# Shaping a nanobody against ribosomal protein bS6

The target is small ribosomal subunit protein bS6 from Campylobacterota: MRKYETMFIVKSTIQPEDIEKQINQVKENITSNGGTIEATDDMGSRQLAYEINKEKRGYYYVIYFEAPTSSILELERLNNINENILRTIFIKYESNKEIGHWQTMADATKKKKTQKEESTTDETTTDKTAVENSNDTTAKPTTDEPVDKSAQEPKSE

The starting binder is a nanobody (VHH): QVQLQESGGGLVQAGGSLRLSCAASGSLPHILVEGWYRQAPGKQRELVAAIDVFDGPKYANSVKGRFTISRDNAANTVYLQMNSLKPEDTAVYYCNVLRLISGGPTVDYWGQGTQVTVSS

The predicted pose of the binder on its target:
């Protein structure tokens, strides 16, 4: 059993119910292959850093989980054959320092989710949804013509 | 919050090597792209090397075969190994991280830069 993080992008032009179905399929694949889900982070629909198969937007989702290392190739295969998953990555955390980082991120994700549920429908995070329908998020001020972000000055804070 | 700290710059003879490091002061989850840009006097900043989380390392044509980018997850540090340095590589090198914030925007972080000078 090792600690993993996966980030994957679901095709955002399909119905919201189908997006949820794809996410649930990924979760089921993890548990069916001997994994245990620690935390999930619904990142929502956003503009892609670059176009994938003529898609300019994608639905990002993150899962922190434990699984047998032997299961990861099968999980990768299952996502790769799914036409509704545009991209996927699995990150393995092995050393004590890496596991510490993984645990910190997973715990922060759970804490944020708990705070959101306690605050009920706190609107502080919903402004992001309004940005998804058109032009980029405000946090991406560099709509650079080169994808490599040339000519950007080092003055961000 | 999290800050990026560059190190490893300096003066080196042509043909020499340097290793740049970029360490984050804390956790930076959901990184999409991280890497190095450089800016020489009188020129625009240009991409040198980056790691795309999905597609892996990418390099500018001018540095392919000479520079190698890598990441140490335990140290939260990105490295740029620069071999066979040329005077044309003289520049300020900047670390950059692009990440997603849950419930928020996609955000860039930049270091303050480290000078690399290659003497002929």
């Amino acid at each position: 059993m090792r600690k993993y993080e996966t980030m994957f992008i679901v095709k955002s032009t399909i119905q919201p119910e189908d997006i949820e179905k794809q996410i649930n399929q990924v979760k089921e694949n993890i548990t069916s292959n001997g994994g245990t889900i620690e935390a999930t982070d619904d990142m929502g629909s956003r503009q892609l850093a670059y176009e994938i198969n003529k898609e300019k937007r994608g639905y990002y989702y993150v899962i922190y989980f434990e699984a047998p290392t032997s299961s990861i190739l099968e999980l990768e295969r299952l996502n790769n054959i799914n036409e509704n998953i545009l991209r996927t990555i699995f990150i393995k955390y092995e050393s004590n320092k890496e596991i510490g980082h993984w645990q910190t991120m997973a715990d922060a994700t759970k804490k944020k989710k708990t705070q959101k549920e306690e605050s009920t429908t706190d609107e502080t995070t919903t402004d992001k949804t309004a940005v998804e329908n058109s032009n980029d998020t405000t946090a991406k001020p560099t709509t650079d013509e080169p994808v490599d972000k040339s000519a950007q000055e080092p003055k961000s804070e | 919050q999290v800050q990026l700290q560059e190190s490893g710059g300096g003066l080196v003879q042509a043909g020499g090597s340097l290793r740049l490091s970029c360490a984050a002061s804390g956790s930076l989850p959901h990184i999409l792209v991280e890497g190095w840009y450089r800016q020489a006097p009188g020129k625009q900043r240009e991409l040198v090397a980056a790691i795309d989380v999905f597609d892996g390392p990418k390099y500018a044509n001018s540095v392919k075969g000479r520079f190698t980018i890598s990441r140490d997850n335990a140290a939260n540090t990105v490295y740029l190994q620069m071999n066979s340095l040329k005077p044309e590589d003289t520049a300020v090198y900047y670390c950059n991280v692009l990440r997603l914030i849950s419930g928020g925007p996609t955000v860039d972080y930049w270091g303050q830069g480290t000078q690399v000078t290659v003497s002929s």

The site spans target strands carrying M7, I9, M43, R46, Y60, R87 and I89, a helix carrying E98, H101 and M105, and nearby loops. Numbering runs sequentially along each chain, without an antibody scheme. All structures and binding effects here are model predictions, not experimental findings. Each round makes replacements in the parent, the best design so far, and is compared with it.

## The patch around target M7

Round 1 checks L32P, F54M, G103D and P105I in silico, and the set looks like a large downgrade. In the parent, binder L32 rests on target M7, while binder F54 nestles among target M7, I9, R87, T88 and I89. Disturbing these largely hydrophobic contacts may be costly, but the variant has no reliable pose to inspect.

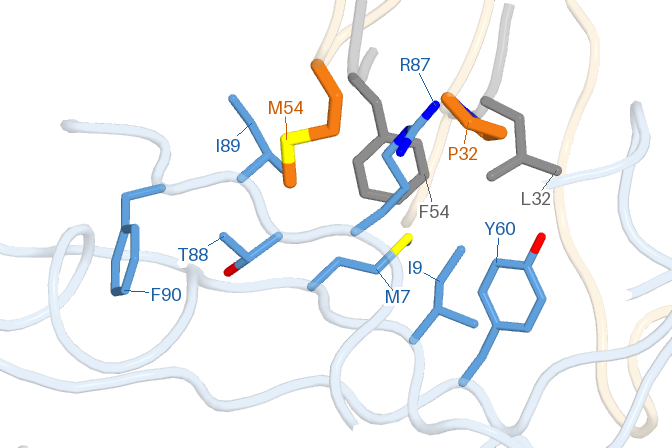
F54M and L32P laid onto the parent's pose near target M7, I9 and I89, with old side chains gray, new ones orange and target residues blue. These views use one predicted model apiece and draw its polar contacts as dashes; the text goes by what most predictions agree on, which may be fewer bonds.

Round 2 brings L100R and P105F, and predicted binding is roughly preserved. Binder L100 lies against target M7, M43, R46 and Y60. In a different pose, arginine keeps M43, reaches V62, and forms a salt bridge with target E5 and a hydrogen bond to Y64. Binder F105 only grazes the target. Polar gains may offset lost packing, and the parent stays.

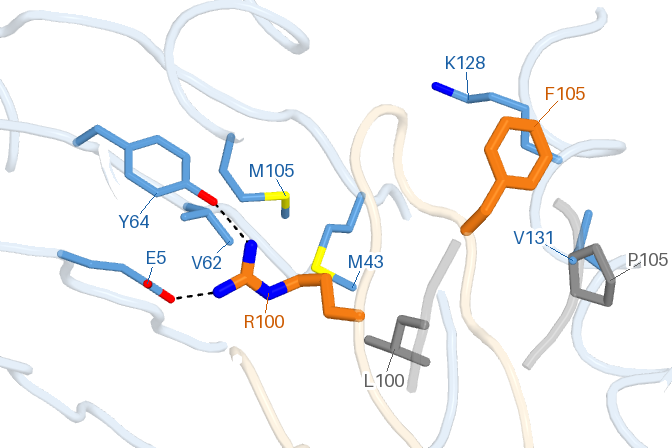
L100R and P105F with target E5, M43, V62 and Y64.

In round 3, the sequence containing L32Q, N96L, P105N and D108T is predicted to bind more loosely. Binder Q32 gives up target M7 and merely brushes Y60, and binder L100 loses target M43. A backbone hydrogen bond to target R46 passes from binder G104 to N105. Lost hydrophobic packing plausibly outweighs the new contacts of binder S27 and H30.

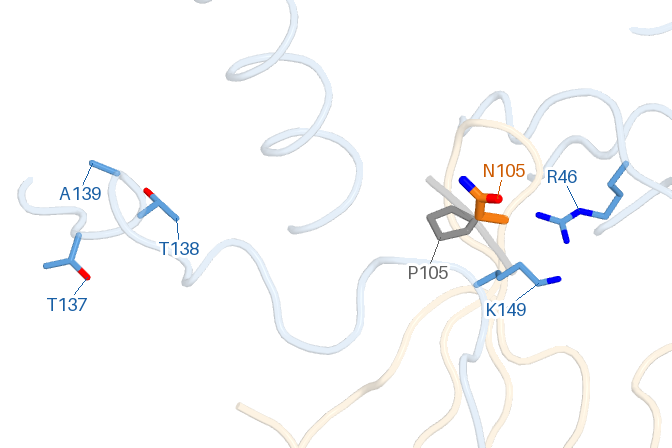
P105N near target R46, T138 and K149.

Round 4 checks L32A, D52E, L100G and G103P, a steep computed downgrade. No dependable pose emerges. Alanine and glycine strip away both binder leucines that touch target M7, a likely cost, though the other replacements may contribute.

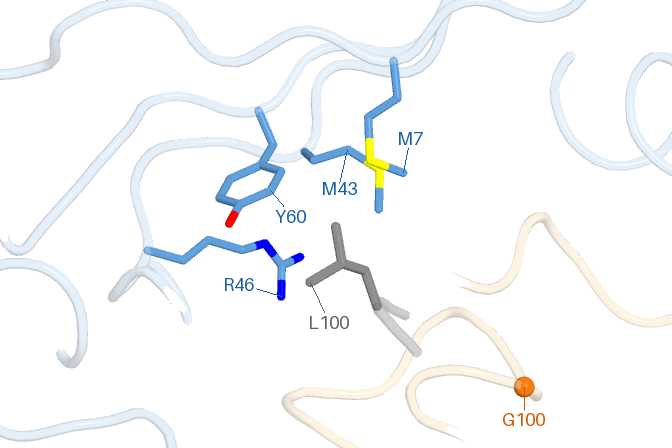
L100G laid onto the parent's pose beside target M7, M43, R46 and Y60.

## CDR2 and the neighboring loops

Round 5's mutant carries L32R, V53F, D108N and Y109L, and modelled binding is greatly diminished. The parent's L32 and V53 meet target M7 and I89, respectively. Charge at the first contact or bulk at the second could be unwelcome, but the pose is too uncertain to tell.

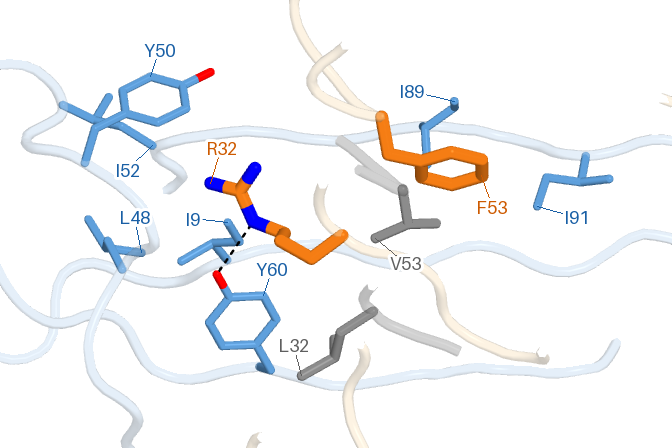
V53F and L32R near target I9, Y60, I89 and I91.

In round 6, the sequence containing D52I, V53Y, F54W and P105I is expected to bind far more loosely. Binder positions 53 and 54 both contact target I89 in the parent, so enlarging them together may spoil the fit. Without a trustworthy pose, that remains an inference.

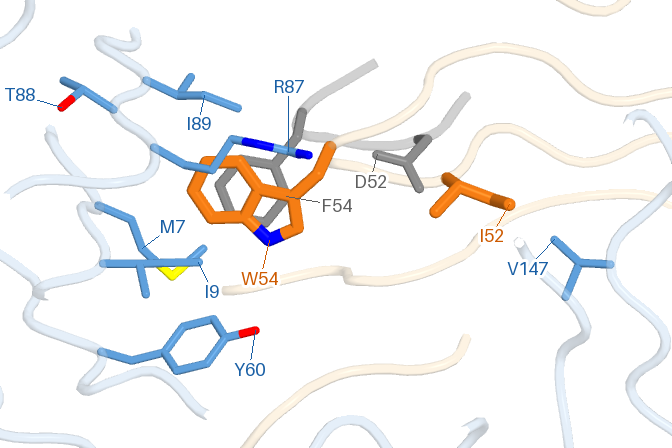
F54W and D52I near target M7, I9, R87 and I89.

Round 7 checks P29L, N96E, L98W and T106V in silico, and it looks like a major downgrade, with no settled pose. Of the original binder residues, only P29 makes a firm contact, with target M105. Losing its rigid ring might reshape CDR1, but the contacts say little about the cause.

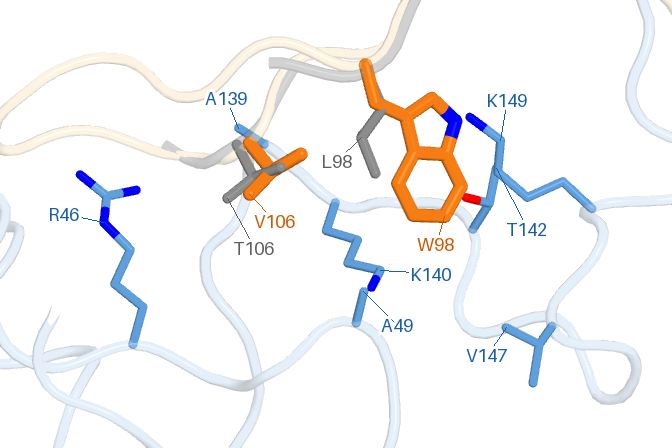
T106V and L98W laid onto the parent's pose near target R46, A49 and K149.

Round 8 introduces D55E and D108N, and predicted binding is enhanced. Like the aspartate, binder E55 forms a salt bridge with target R87 and a hydrogen bond to Y50, but its longer chain also leans on Y50. As the pose shifts, binder D52 engages Y50 too, while binder N108 just skims target T138. The Y50 contacts are the likelier explanation, though neither replacement is tested alone. Both enter the parent.

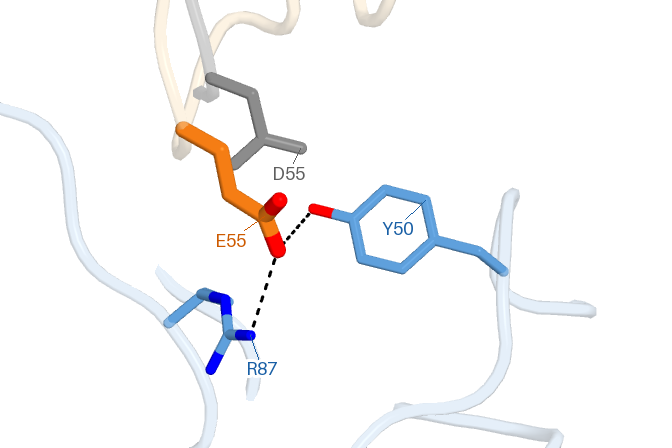
D55E with target Y50 and R87.

## Around target M43, R46 and the tail

In round 9, the sequence containing S102K is predicted to bind more tightly. Binder S102 hydrogen-bonds to target D41 and touches M43, whereas lysine, in a different pose, keeps only M43. Its positive charge may suit the acidic target D41 and D42, but the contacts alone do not explain the gain. K102 is carried forward.

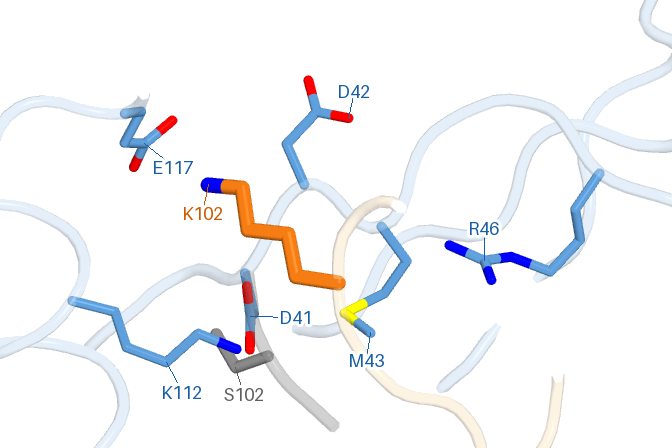
S102K, with the old binder laid onto the new pose, near target D41, D42 and M43.

Round 10 checks V33L in silico, and it looks like a wash. The pose shifts, but neither side chain holds a lasting target contact, so the parent keeps valine.

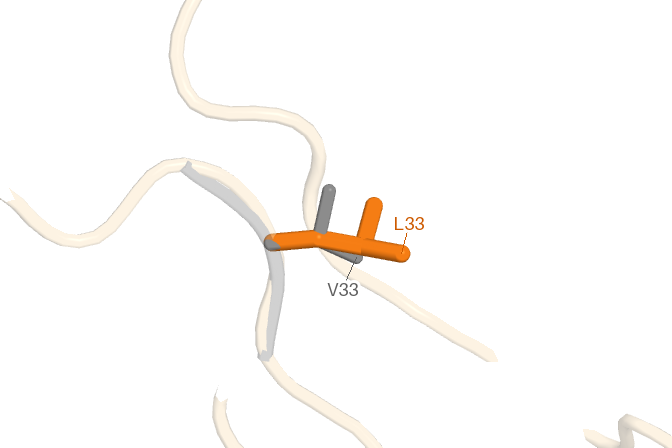
V33L, with the old binder laid onto the new pose and no target residue close enough to draw.

Round 11 combines L28I, K58R, I101R and T106D, and modelled binding is enhanced. In a new pose, binder D106 forms a salt bridge with target R46, while position 101 loses its backbone hydrogen bond to that arginine. Binder R58 settles against E153 in the target's tail, and binder I28 brushes target M105. Pairing opposite charges plausibly helps, but the credit belongs to the set, which joins the parent.

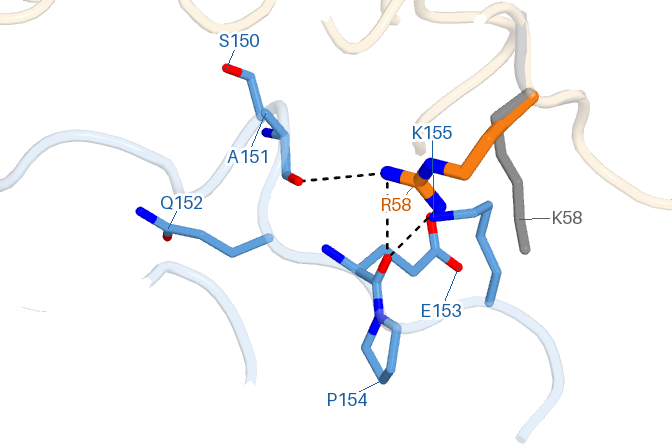
K58R, with the old binder laid onto the new pose, near target A151, E153 and P154.

In round 12, the sequence containing D52W, V53Y, F54A and P105L is predicted to bind much more loosely, with no credible pose. Alanine removes the binder ring that spans target M7, I9 and I89. With methionine and tryptophan also faring badly in combinations, phenylalanine may have the particular shape this patch favors.

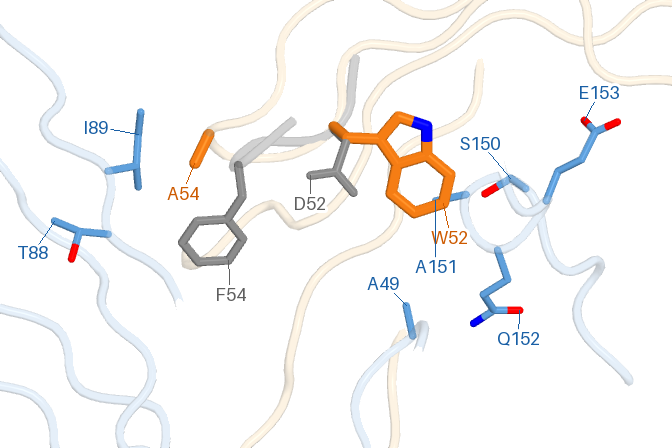
F54A and D52W laid onto the parent's pose near target T88, I89 and A151.

Round 13 checks Y59R, and the computed result is a wash. The binder's tyrosine has no stable contact, and arginine only grazes target S156. Binder H30 trades target M7 for D41, and the parent stands.

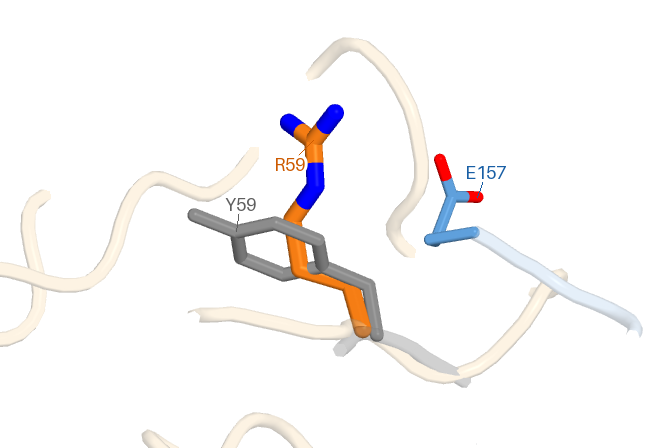
Y59R, with the old binder laid onto the new pose, near target E157.

## CDR1 and CDR3 along the strands and helix

Round 14's mutant has S27V, L32W, R58Y and L100M, and predicted binding is sharply diminished. Binder V27 cannot make serine's hydrogen bond to target H101, binder W32 leaves target M7 for A49, and binder Y58 loses target E153. Binder M100 exchanges target M43 for M7. Binder H30, A74 and N76 also shed contacts, so the damage appears widespread and the parent is kept.

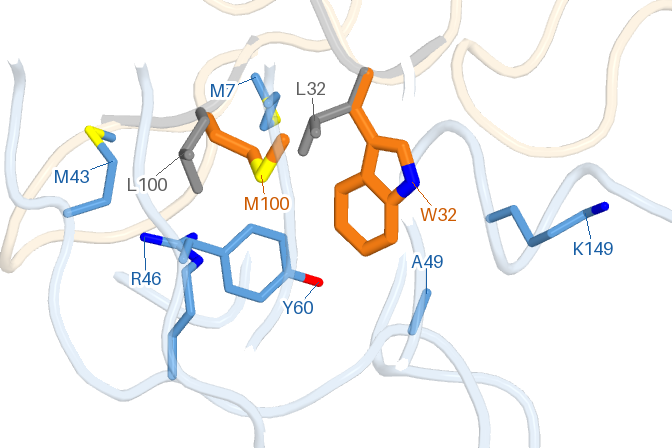
L100M and L32W, with the old binder laid onto the new pose, near target M7, M43, R46 and A49.

In round 15, the sequence containing I28V and N96K is expected to bind about as tightly as the parent. Binder position 28 still just brushes target M105, and position 96 stays clear of the target. Small packing gains elsewhere make no evident difference, and neither replacement is kept.

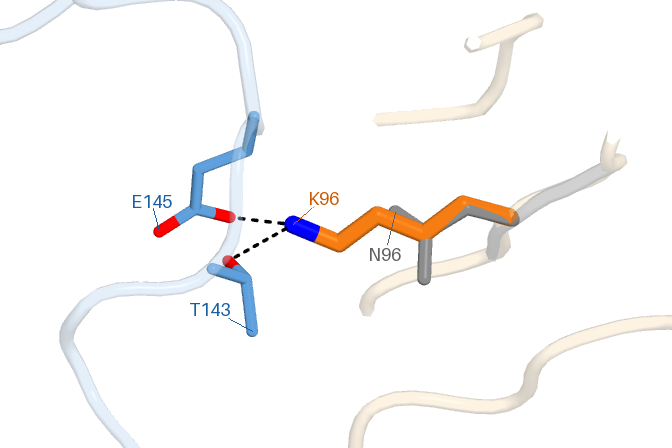
N96K, with the old binder laid onto the new pose, near target T143 and E145.

Round 16 checks L32Y, V53Y, R58T and N108D in silico, and it looks like a large downgrade. Binder Y53 keeps target I89 and adds I91, and binder D108 meets target S134. However, binder Y32 and H30 lose target M7, T58 loses target E153, and L100 trades target M43 for M7. Those losses seem to outweigh the additions.

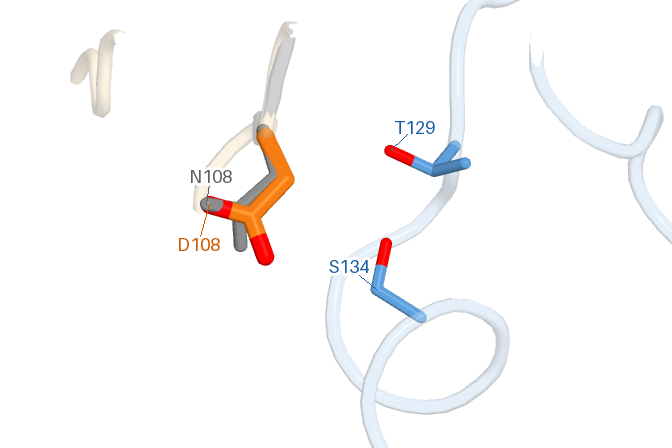
N108D, with the old binder laid onto the new pose, near target T129 and S134.

Round 17 pairs L100Y with D106A, and modelled binding is greatly diminished. Binder Y100 keeps target R46 and Y60 and hydrogen-bonds to the Q47 backbone, but both it and binder K102 lose target M43. Alanine also removes the salt bridge to target R46. Either loss could be responsible.

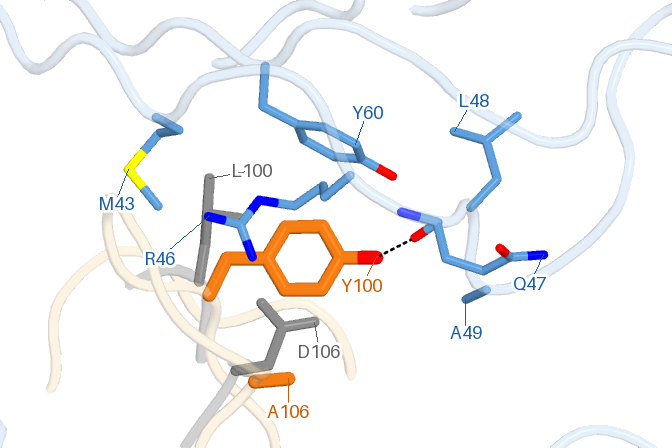
L100Y and D106A, with the old binder laid onto the new pose, near target M43, R46, Q47 and Y60.

## What this target wants

The best design comes from round 11 and carries L28I, D55E, K58R, I101R, S102K, T106D and D108N. Its interface is confidently modelled, and it is predicted to bind far better than the start.

Its sequence is: QVQLQESGGGLVQAGGSLRLSCAASGSIPHILVEGWYRQAPGKQRELVAAIDVFEGPRYANSVKGRFTISRDNAANTVYLQMNSLKPEDTAVYYCNVLRLRKGGPDVNYWGQGTQVTVSS

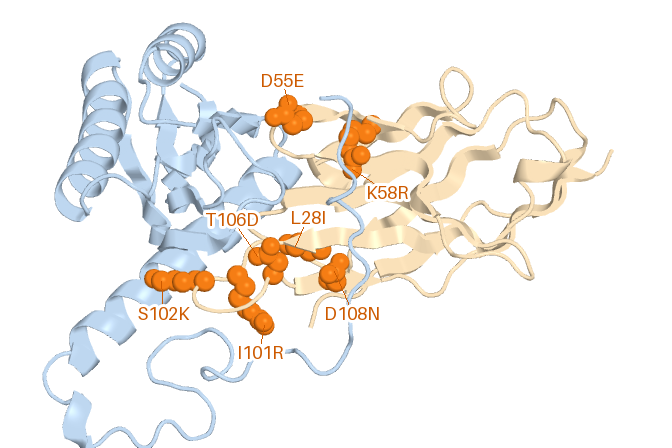
The final complex, with the target pale blue, the binder pale orange and side chains that differ from the start as orange spheres.

The predictions favor a hydrophobic center, with binder L32 on target M7, V53 on I89, F54 across M7, I9 and I89, and L100 against M43, R46 and Y60. Binder H30 also covers M7 and M43. Along the target helix, they retain the binder's compact P29 on M105 and hydrogen bonds to H101 from S27, N76 and the A74 backbone.

Around that center, they favor complementary charges: acidic binder residues at 55 and 106 for target R87 and R46, and long basic ones at 102, by target M43 and D42, and at 58, by E153. Only K102 is tested alone.

The models argue against replacing binder L32, V53 or F54, and against losing contact between position 100 and target M43, though this evidence comes from combined replacements. Changes at peripheral binder positions such as 33 and 59 are predicted to gain little.